# Interface mutations in a nanobody against a NUDIX domain protein

The surface covered by the nanobody in this study spanned strands, helices and loops of a NUDIX domain-containing protein from Eubacteriales. It mixed aliphatic and aromatic side chains with asparagines and residues of both charges.

Target sequence: MKEEIKEIIKPYKESYIREMRKNIGHDPLMTTACGVIIENSKGEILLQQRKDNGKWGLPGGAMEIGEKYIDAAKREVFEEVGIEVENLYLFGIYSGEDRIIVYPNNDICCVTSIIFKTTEYKGKILQETDETLRHIFFNRDTLPDEINEFDKRYIKDWKRNIAEIIIG

Starting nanobody (VHH): EVQLVESGGGLVQPGRSLTLSCAASGFTVSTNYMGWYRQAPGKQRELVAAIYYDMTDYADSVKGRFTISRDNAKNSIYLQMNSLRPEDTALYYCAAIRPLSSDYYWGQGTQVTVSS

Computed backbone of the complex, before any changes:
Amino acid sequence: MKEEIKEIIKPYKESYIREMRKNIGHDPLMTTACGVIIENSKGEILLQQRKDNGKWGLPGGAMEIGEKYIDAAKREVFEEVGIEVENLYLFGIYSGEDRIIVYPNNDICCVTSIIFKTTEYKGKILQETDETLRHIFFNRDTLPDEINEFDKRYIKDWKRNIAEIIIG
Amino acid sequence: EVQLVESGGGLVQPGRSLTLSCAASGFTVSTNYMGWYRQAPGKQRELVAAIYYDMTDYADSVKGRFTISRDNAKNSIYLQMNSLRPEDTALYYCAAIRPLSSDYYWGQGTQVTVSS
Repeated sequence: MKEEIKEIIKPYKESYIREMRKNIGHDPLMTTACGVIIENSKGEILLQQRKDNGKWGLPGGAMEIGEKYIDAAKREVFEEVGIEVENLYLFGIYSGEDRIIVYPNNDICCVTSIIFKTTEYKGKILQETDETLRHIFFNRDTLPDEINEFDKRYIKDWKRNIAEIIIG
Repeated sequence: EVQLVESGGGLVQPGRSLTLSCAASGFTVSTNYMGWYRQAPGKQRELVAAIYYDMTDYADSVKGRFTISRDNAKNSIYLQMNSLRPEDTALYYCAAIRPLSSDYYWGQGTQVTVSS
């Protein structure tokens, strides 16, 4: 990649949404998020509880410009959970009108999500971070009630235990 | 835990001014969407003003009279309300939302009553 292009991309790697908003204002912006379903040997799912609202969800977050899907997923899990996941399989991809967010300032964002699944990880799961209270493996029958809105679809589909890749 | 604590409401005469404050904890105001909403009795909650980094937006009914601002050091946002009218009477809420999330956080609200 030419050095000129690297310099153009650099501020977008720091905050893609902020930099795009300088150029497009409130116009709709399509973004990609990656997340990981992590199962232990008992078939339980790892969820993280957010410190700010007590809601549960998958580890994951926004894909950075130029990043591969798998690398984004691994990076987010390492940052949020402190572990290295391996052998990620595509669980599902999620899009649609219900993923359009209208922010208070009339910014419009459409979030597309790539969700992976794995049973292979190494390292020590972080207990508490600046943004998370805890990380817990849950049984399929005892999932928490307070789940982040977007994560509800991923967890519902995971519960169904379908062999096919989800195209949502 | 996110806490959004509004203050500065009260009873004021038409034409006077008030400053509302919203102190945030568990949530960084400088990198997230923040806004002021209001709800009058029997009406739906409506956006008043919003801020994201250095970009602001206002409802038409308050443009030129209200100003939203942010103090990153105090992790707070403010609403300066000038030339208040009886129609501005409402419960005013601070709201926050992280980018790429549809999960809003709300304060408990502070009452503003404009009456002579």

All structures and outcomes were computed rather than measured, with effects on binding assessed from models of the complex. At each step, mutations were made in the template, the best design up to that point, and the variant was ranked against it. Numbering runs sequentially along each chain and follows no antibody scheme.

## 1. Y33V+L100F

Combining Y33V in CDR1 with L100F in CDR3 gave a predicted loss, and the starting design remained the template. One mutation removed an aromatic ring and the other added one. Neither design could be placed reliably on the target, so contacts offered no explanation.

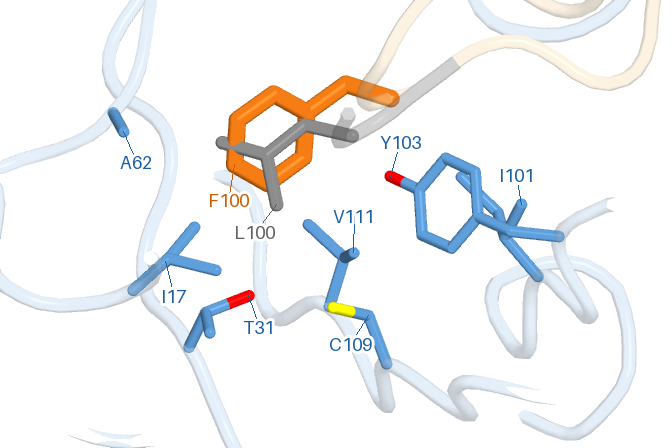
L100F near target I17, T31, Y103 and V111, with the old side chain in gray, the new one in orange and target residues in blue. Only one of the repeated predictions is pictured each time, with dashes for its possible hydrogen bonds; the text counts only contacts that most of the models share.

## 2. G26N

G26N in CDR1 left the ranking about the same and was not kept. Whereas the template had no dependable pose, the variant was modelled with its new asparagine just grazing target K51 and D52, apparently too lightly to matter.

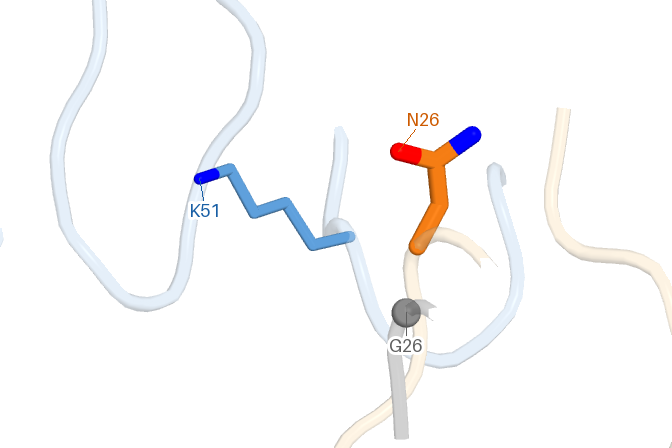
G26N beside target K51.

## 3. D103N

Predicted binding was weaker with D103N, which was set aside. The mutation removed a negative charge from CDR3 while nearly preserving the side chain's shape. With both complexes uncertain, the loss could not be traced to a contact.

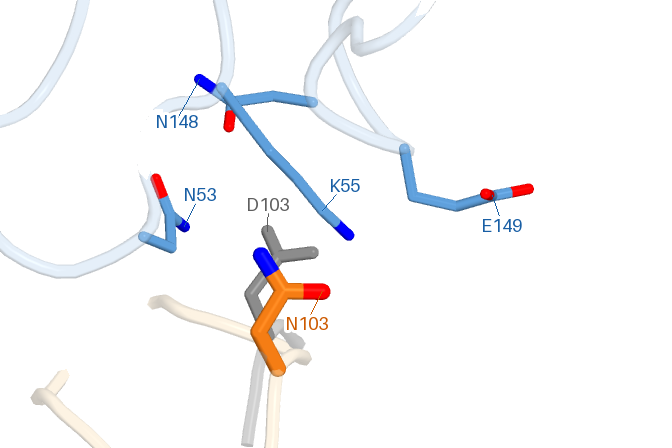
D103N with target N53, K55, N148 and E149.

## 4. S102P

The CDR3 mutation S102P ranked higher, and this variant became the template. The previously ill-defined complex now had a credible pose, with the proline resting against target I101, E149 and F150. Its ring may have both supplied a compact nonpolar surface and restricted the loop to a suitable shape.

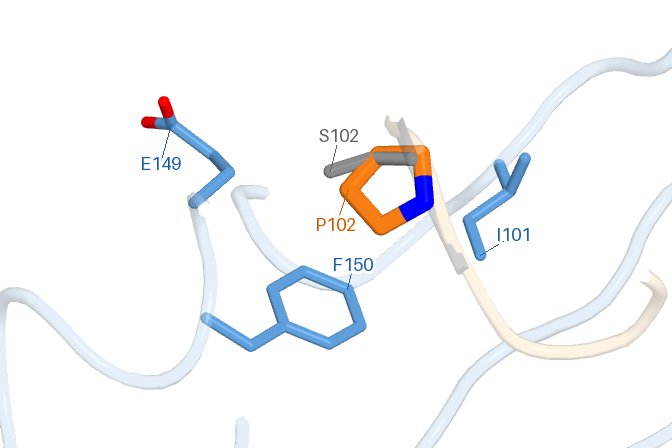
S102P with target I101, E149 and F150.

## 5. P102G

P102G caused a large predicted loss, so proline stayed. Without the ring that had met target I101, E149 and F150, the nanobody again lacked a reliable placement. Glycine has no side chain and frees the backbone, so lost packing, lost rigidity or both could have been responsible.

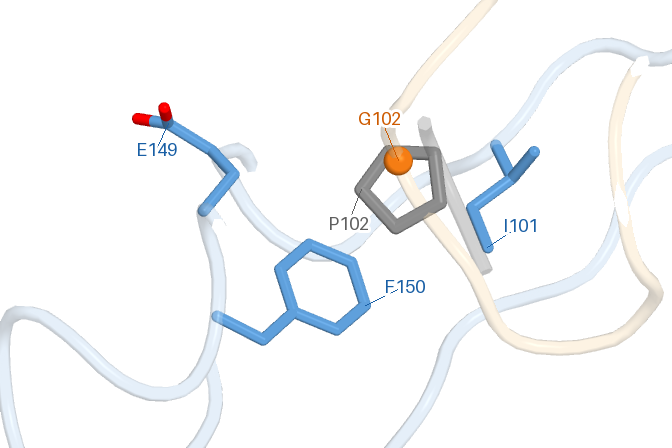
P102G with target I101, E149 and F150.

## 6. Y53I+Y105L

Y53I+Y105L made little difference to predicted binding, and the template was retained. In CDR2, isoleucine lay against target R18 as the tyrosine had. In CDR3, leucine still touched target D52 but gave up the tyrosine's hydrogen bond to it and its packing with target N53.

Elsewhere, binder V2 reached target K51, and the backbone of binder R98 formed a hydrogen bond to target Y103. These additions may have offset the losses.

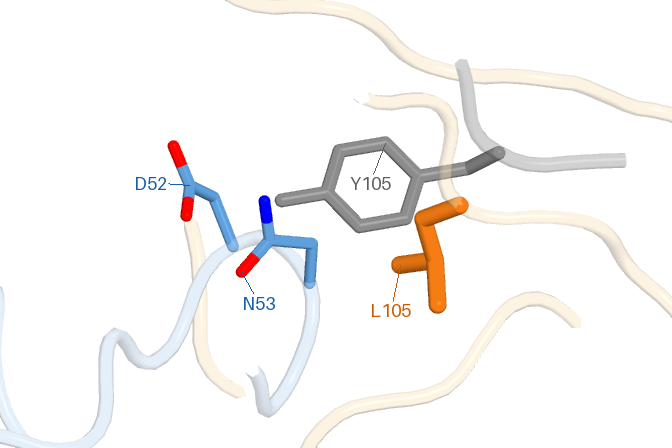
Y105L beside target D52 and N53.

## 7. P99F

With P99F in CDR3, the design ranked far lower and was dropped. The proline had only brushed target I17 and Y103, yet the phenylalanine variant had no trustworthy pose. This suggested that binder P99 mattered for loop shape or for its small size more than for direct contact.

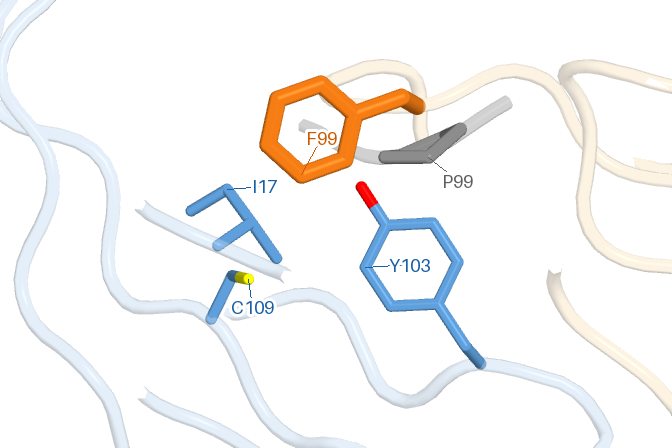
P99F near target I17, Y103 and C109.

## 8. V29I+N32Y

The CDR1 pair V29I+N32Y produced a predicted gain and was carried forward. Binder position 29 had no consistent target contact before or after. At position 32, where asparagine had likewise made none, tyrosine packed against target D52 and hydrogen-bonded to it. Binder F27 also came to rest on D52, and binder S101 gained a hydrogen bond to target R50.

The longer reach of tyrosine was a plausible cause, but neither mutation was tested alone, and the isoleucine could have helped indirectly.

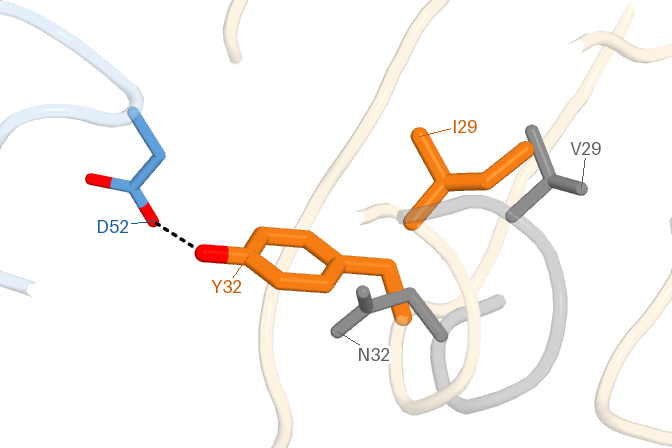
V29I+N32Y with target D52.

## 9. P99F

Repeated in the updated template, P99F ranked lower and was not adopted. This time the phenylalanine could be located, packed among target I17, T31, Y103 and C109, where proline made only glancing contact. Binder F27 also met target K51, and binder Y104 hydrogen-bonded to the backbone of target V102.

However, the salt bridge from binder R98 to target D52 disappeared, as did the packing of binder L100 with target I17 and of binder Y105 with target D52. The bulky ring seemed to gain its contacts at the expense of the rest of CDR3.

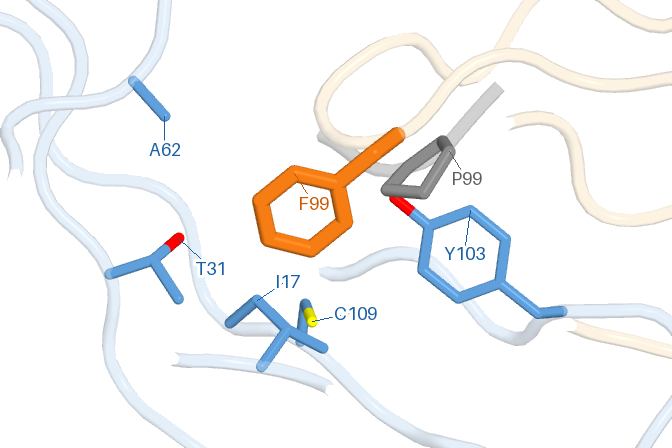
P99F among target I17, T31, A62, Y103 and C109.

## 10. I97L

Predicted binding was essentially unchanged by I97L, and the template kept isoleucine. That CDR3 residue had touched target Y103 and P104, whereas leucine reached only Y103. A hydrophobic side chain of equal size appeared to be an adequate substitute.

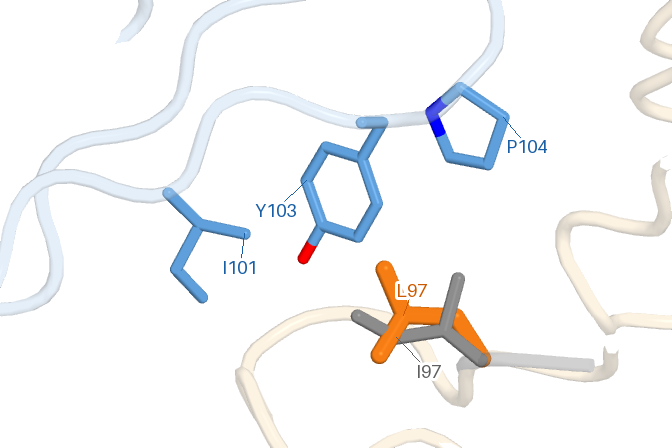
I97L with target I101, Y103 and P104.

## 11. P102M+D103R

P102M+D103R made predicted binding much weaker and was rejected. In the template, binder P102 sat against target I101, E149 and F150. Binder D103 formed a salt bridge with target K55, packed with N148 and E149, and hydrogen-bonded to the E149 backbone, despite lying near that residue's negative charge.

The variant could not be positioned with confidence. Placing arginine near a lysine and exchanging proline for flexible methionine were both plausible liabilities, which this step could not separate.

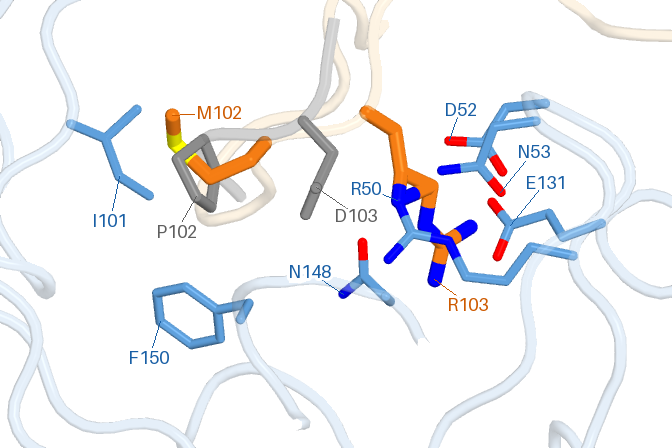
P102M+D103R amid target R50, D52, I101, N148 and F150.

## 12. Y105N

Y105N strengthened predicted binding and entered the template. The tyrosine had leaned on target D52 and N53, while the smaller asparagine made a hydrogen bond to the D52 backbone. The close approach of like charges between binder D103 and target E149 also vanished. A short polar side chain may have let this end of CDR3 settle more favorably.

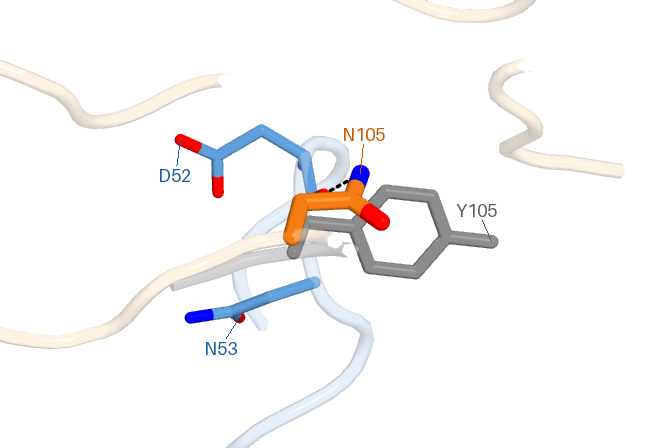
Y105N beside target D52 and N53.

## 13. F27W+D103L

A large predicted loss followed F27W+D103L, leaving the template as it was. Tryptophan covered target D52 as phenylalanine had. Leucine still touched target K55 and N148 but could form neither the salt bridge to K55 nor the hydrogen bond to the E149 backbone. Binder S101 also lost its bond to target R50, and binder P102 its packing with target E149.

These changes pointed toward the missing aspartate, although a cost from tryptophan could not be excluded.

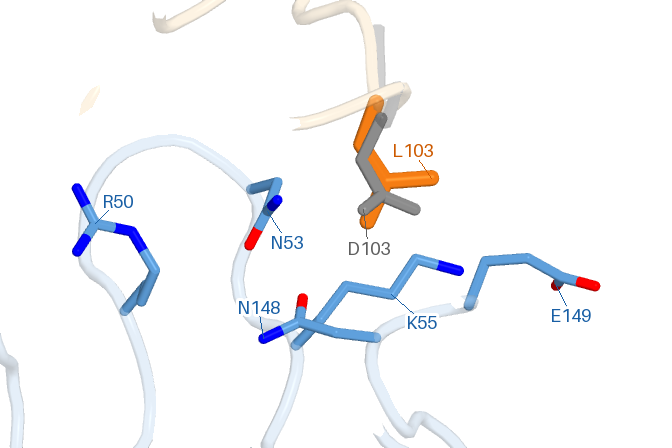
D103L with target R50, K55, N148 and E149.

## 14. Y33T+D103T

The Y33T+D103T variant ranked far below the template and was discarded. Binder Y33 had lain across target Y103, N105 and D107, hydrogen-bonding to D107, while binder D103 had paired with target K55. No reliable pose emerged after mutation. Threonine lacks both the reach of tyrosine and the charge of aspartate, so either replacement could have contributed.

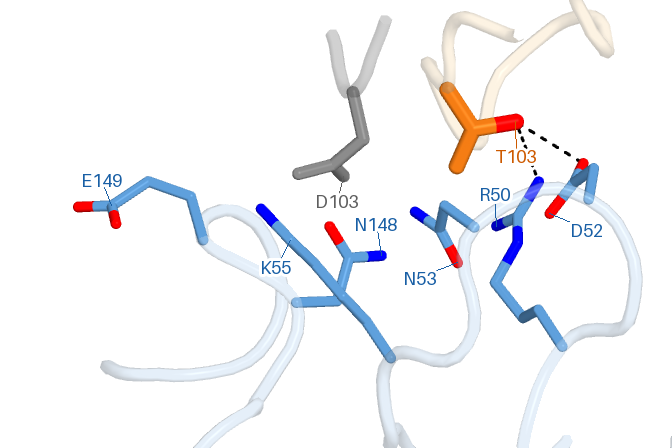
D103T with target R50, D52, K55, N148 and E149.

## 15. I97A

I97A weakened predicted binding and was not retained. Alanine kept contact with target Y103 but not P104. New interactions elsewhere did not compensate: binder Y33 packed with target P104, and binder D57 and Y104 hydrogen-bonded to target H26 and the target V102 backbone, respectively. Since leucine had also lost P104 without penalty, reduced hydrophobic bulk was the likelier explanation.

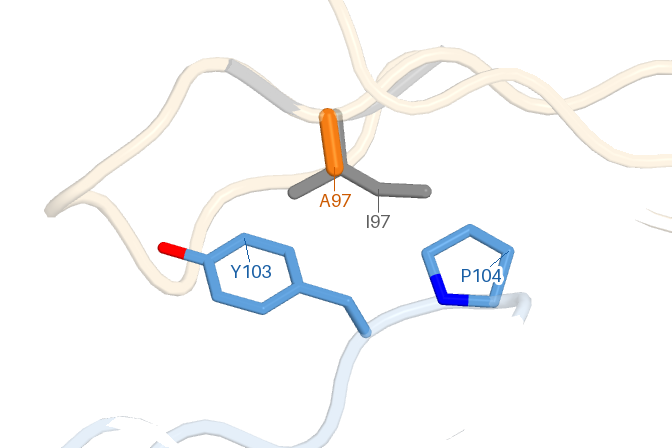
I97A beside target Y103 and P104.

## 16. M55D

M55D in CDR2 gave a large predicted gain and was adopted. Methionine had rested on target R21, whereas aspartate hydrogen-bonded to target N105, although this brought it near the like charge of target D107. The backbone of binder S101 also gained a hydrogen bond to target Y103.

Packing was lost between binder Y52 and target I17, binder D57 and target N105, and binder Y104 and target P104. The new polar bonds may have outweighed these costs, but the contacts did not fully explain the size of the gain.

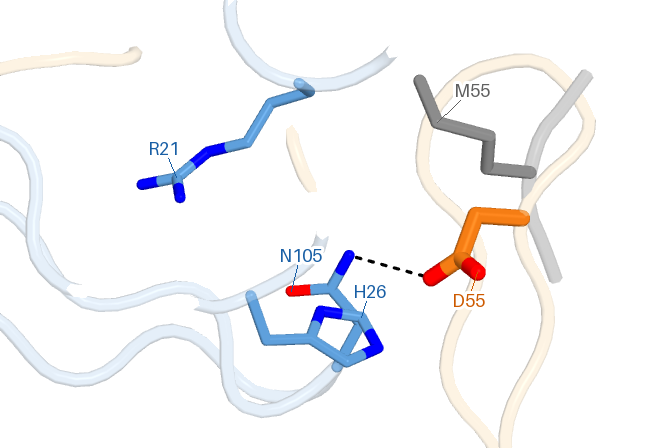
M55D with target R21, H26 and N105.

## What the predictions favor at this surface

The best design, V29I+N32Y+M55D+S102P+Y105N, ranked far higher than the start and had a confidently predicted interface.

Final sequence: EVQLVESGGGLVQPGRSLTLSCAASGFTISTYYMGWYRQAPGKQRELVAAIYYDDTDYADSVKGRFTISRDNAKNSIYLQMNSLRPEDTALYYCAAIRPLSPDYNWGQGTQVTVSS

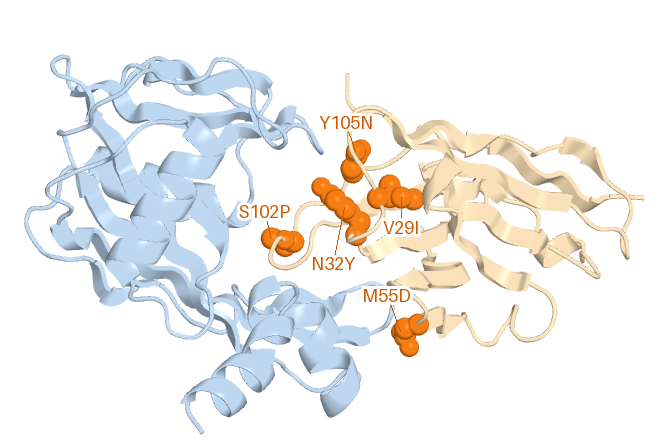
The final complex, with the target in pale blue, the binder in pale orange and side chains that differ from the start as orange spheres.

CDR3 carried much of the modelled interface. The predictions favored a full-sized aliphatic residue at binder position 97 against target Y103, proline at 99, and proline at 102 against target I101 and F150. They also preferred aspartate at binder position 103, paired with target K55, and asparagine at 105, bonded to the backbone of target D52. Binder L100 supplied nonpolar packing with target I17, T31 and V111, while binder S101 hydrogen-bonded to target R50 and Y103.

Target D52 was a focal point, receiving a salt bridge from binder R98, a hydrogen bond from binder Y32 and packing from binder V2 and F27. The target stretch from Y103 to D107 suited hydrogen-bonding partners, namely tyrosine at binder position 33 and aspartates at 55 and 57, with binder L47 and A50 covering target P104.

The predictions disfavored phenylalanine at binder position 99, alanine at 97, and serine or glycine at 102. Every variant lacking binder D103 also ranked lower, although only asparagine was tested there alone. Overall, they favored a proline-constrained CDR3 and well-placed polar groups over added bulk.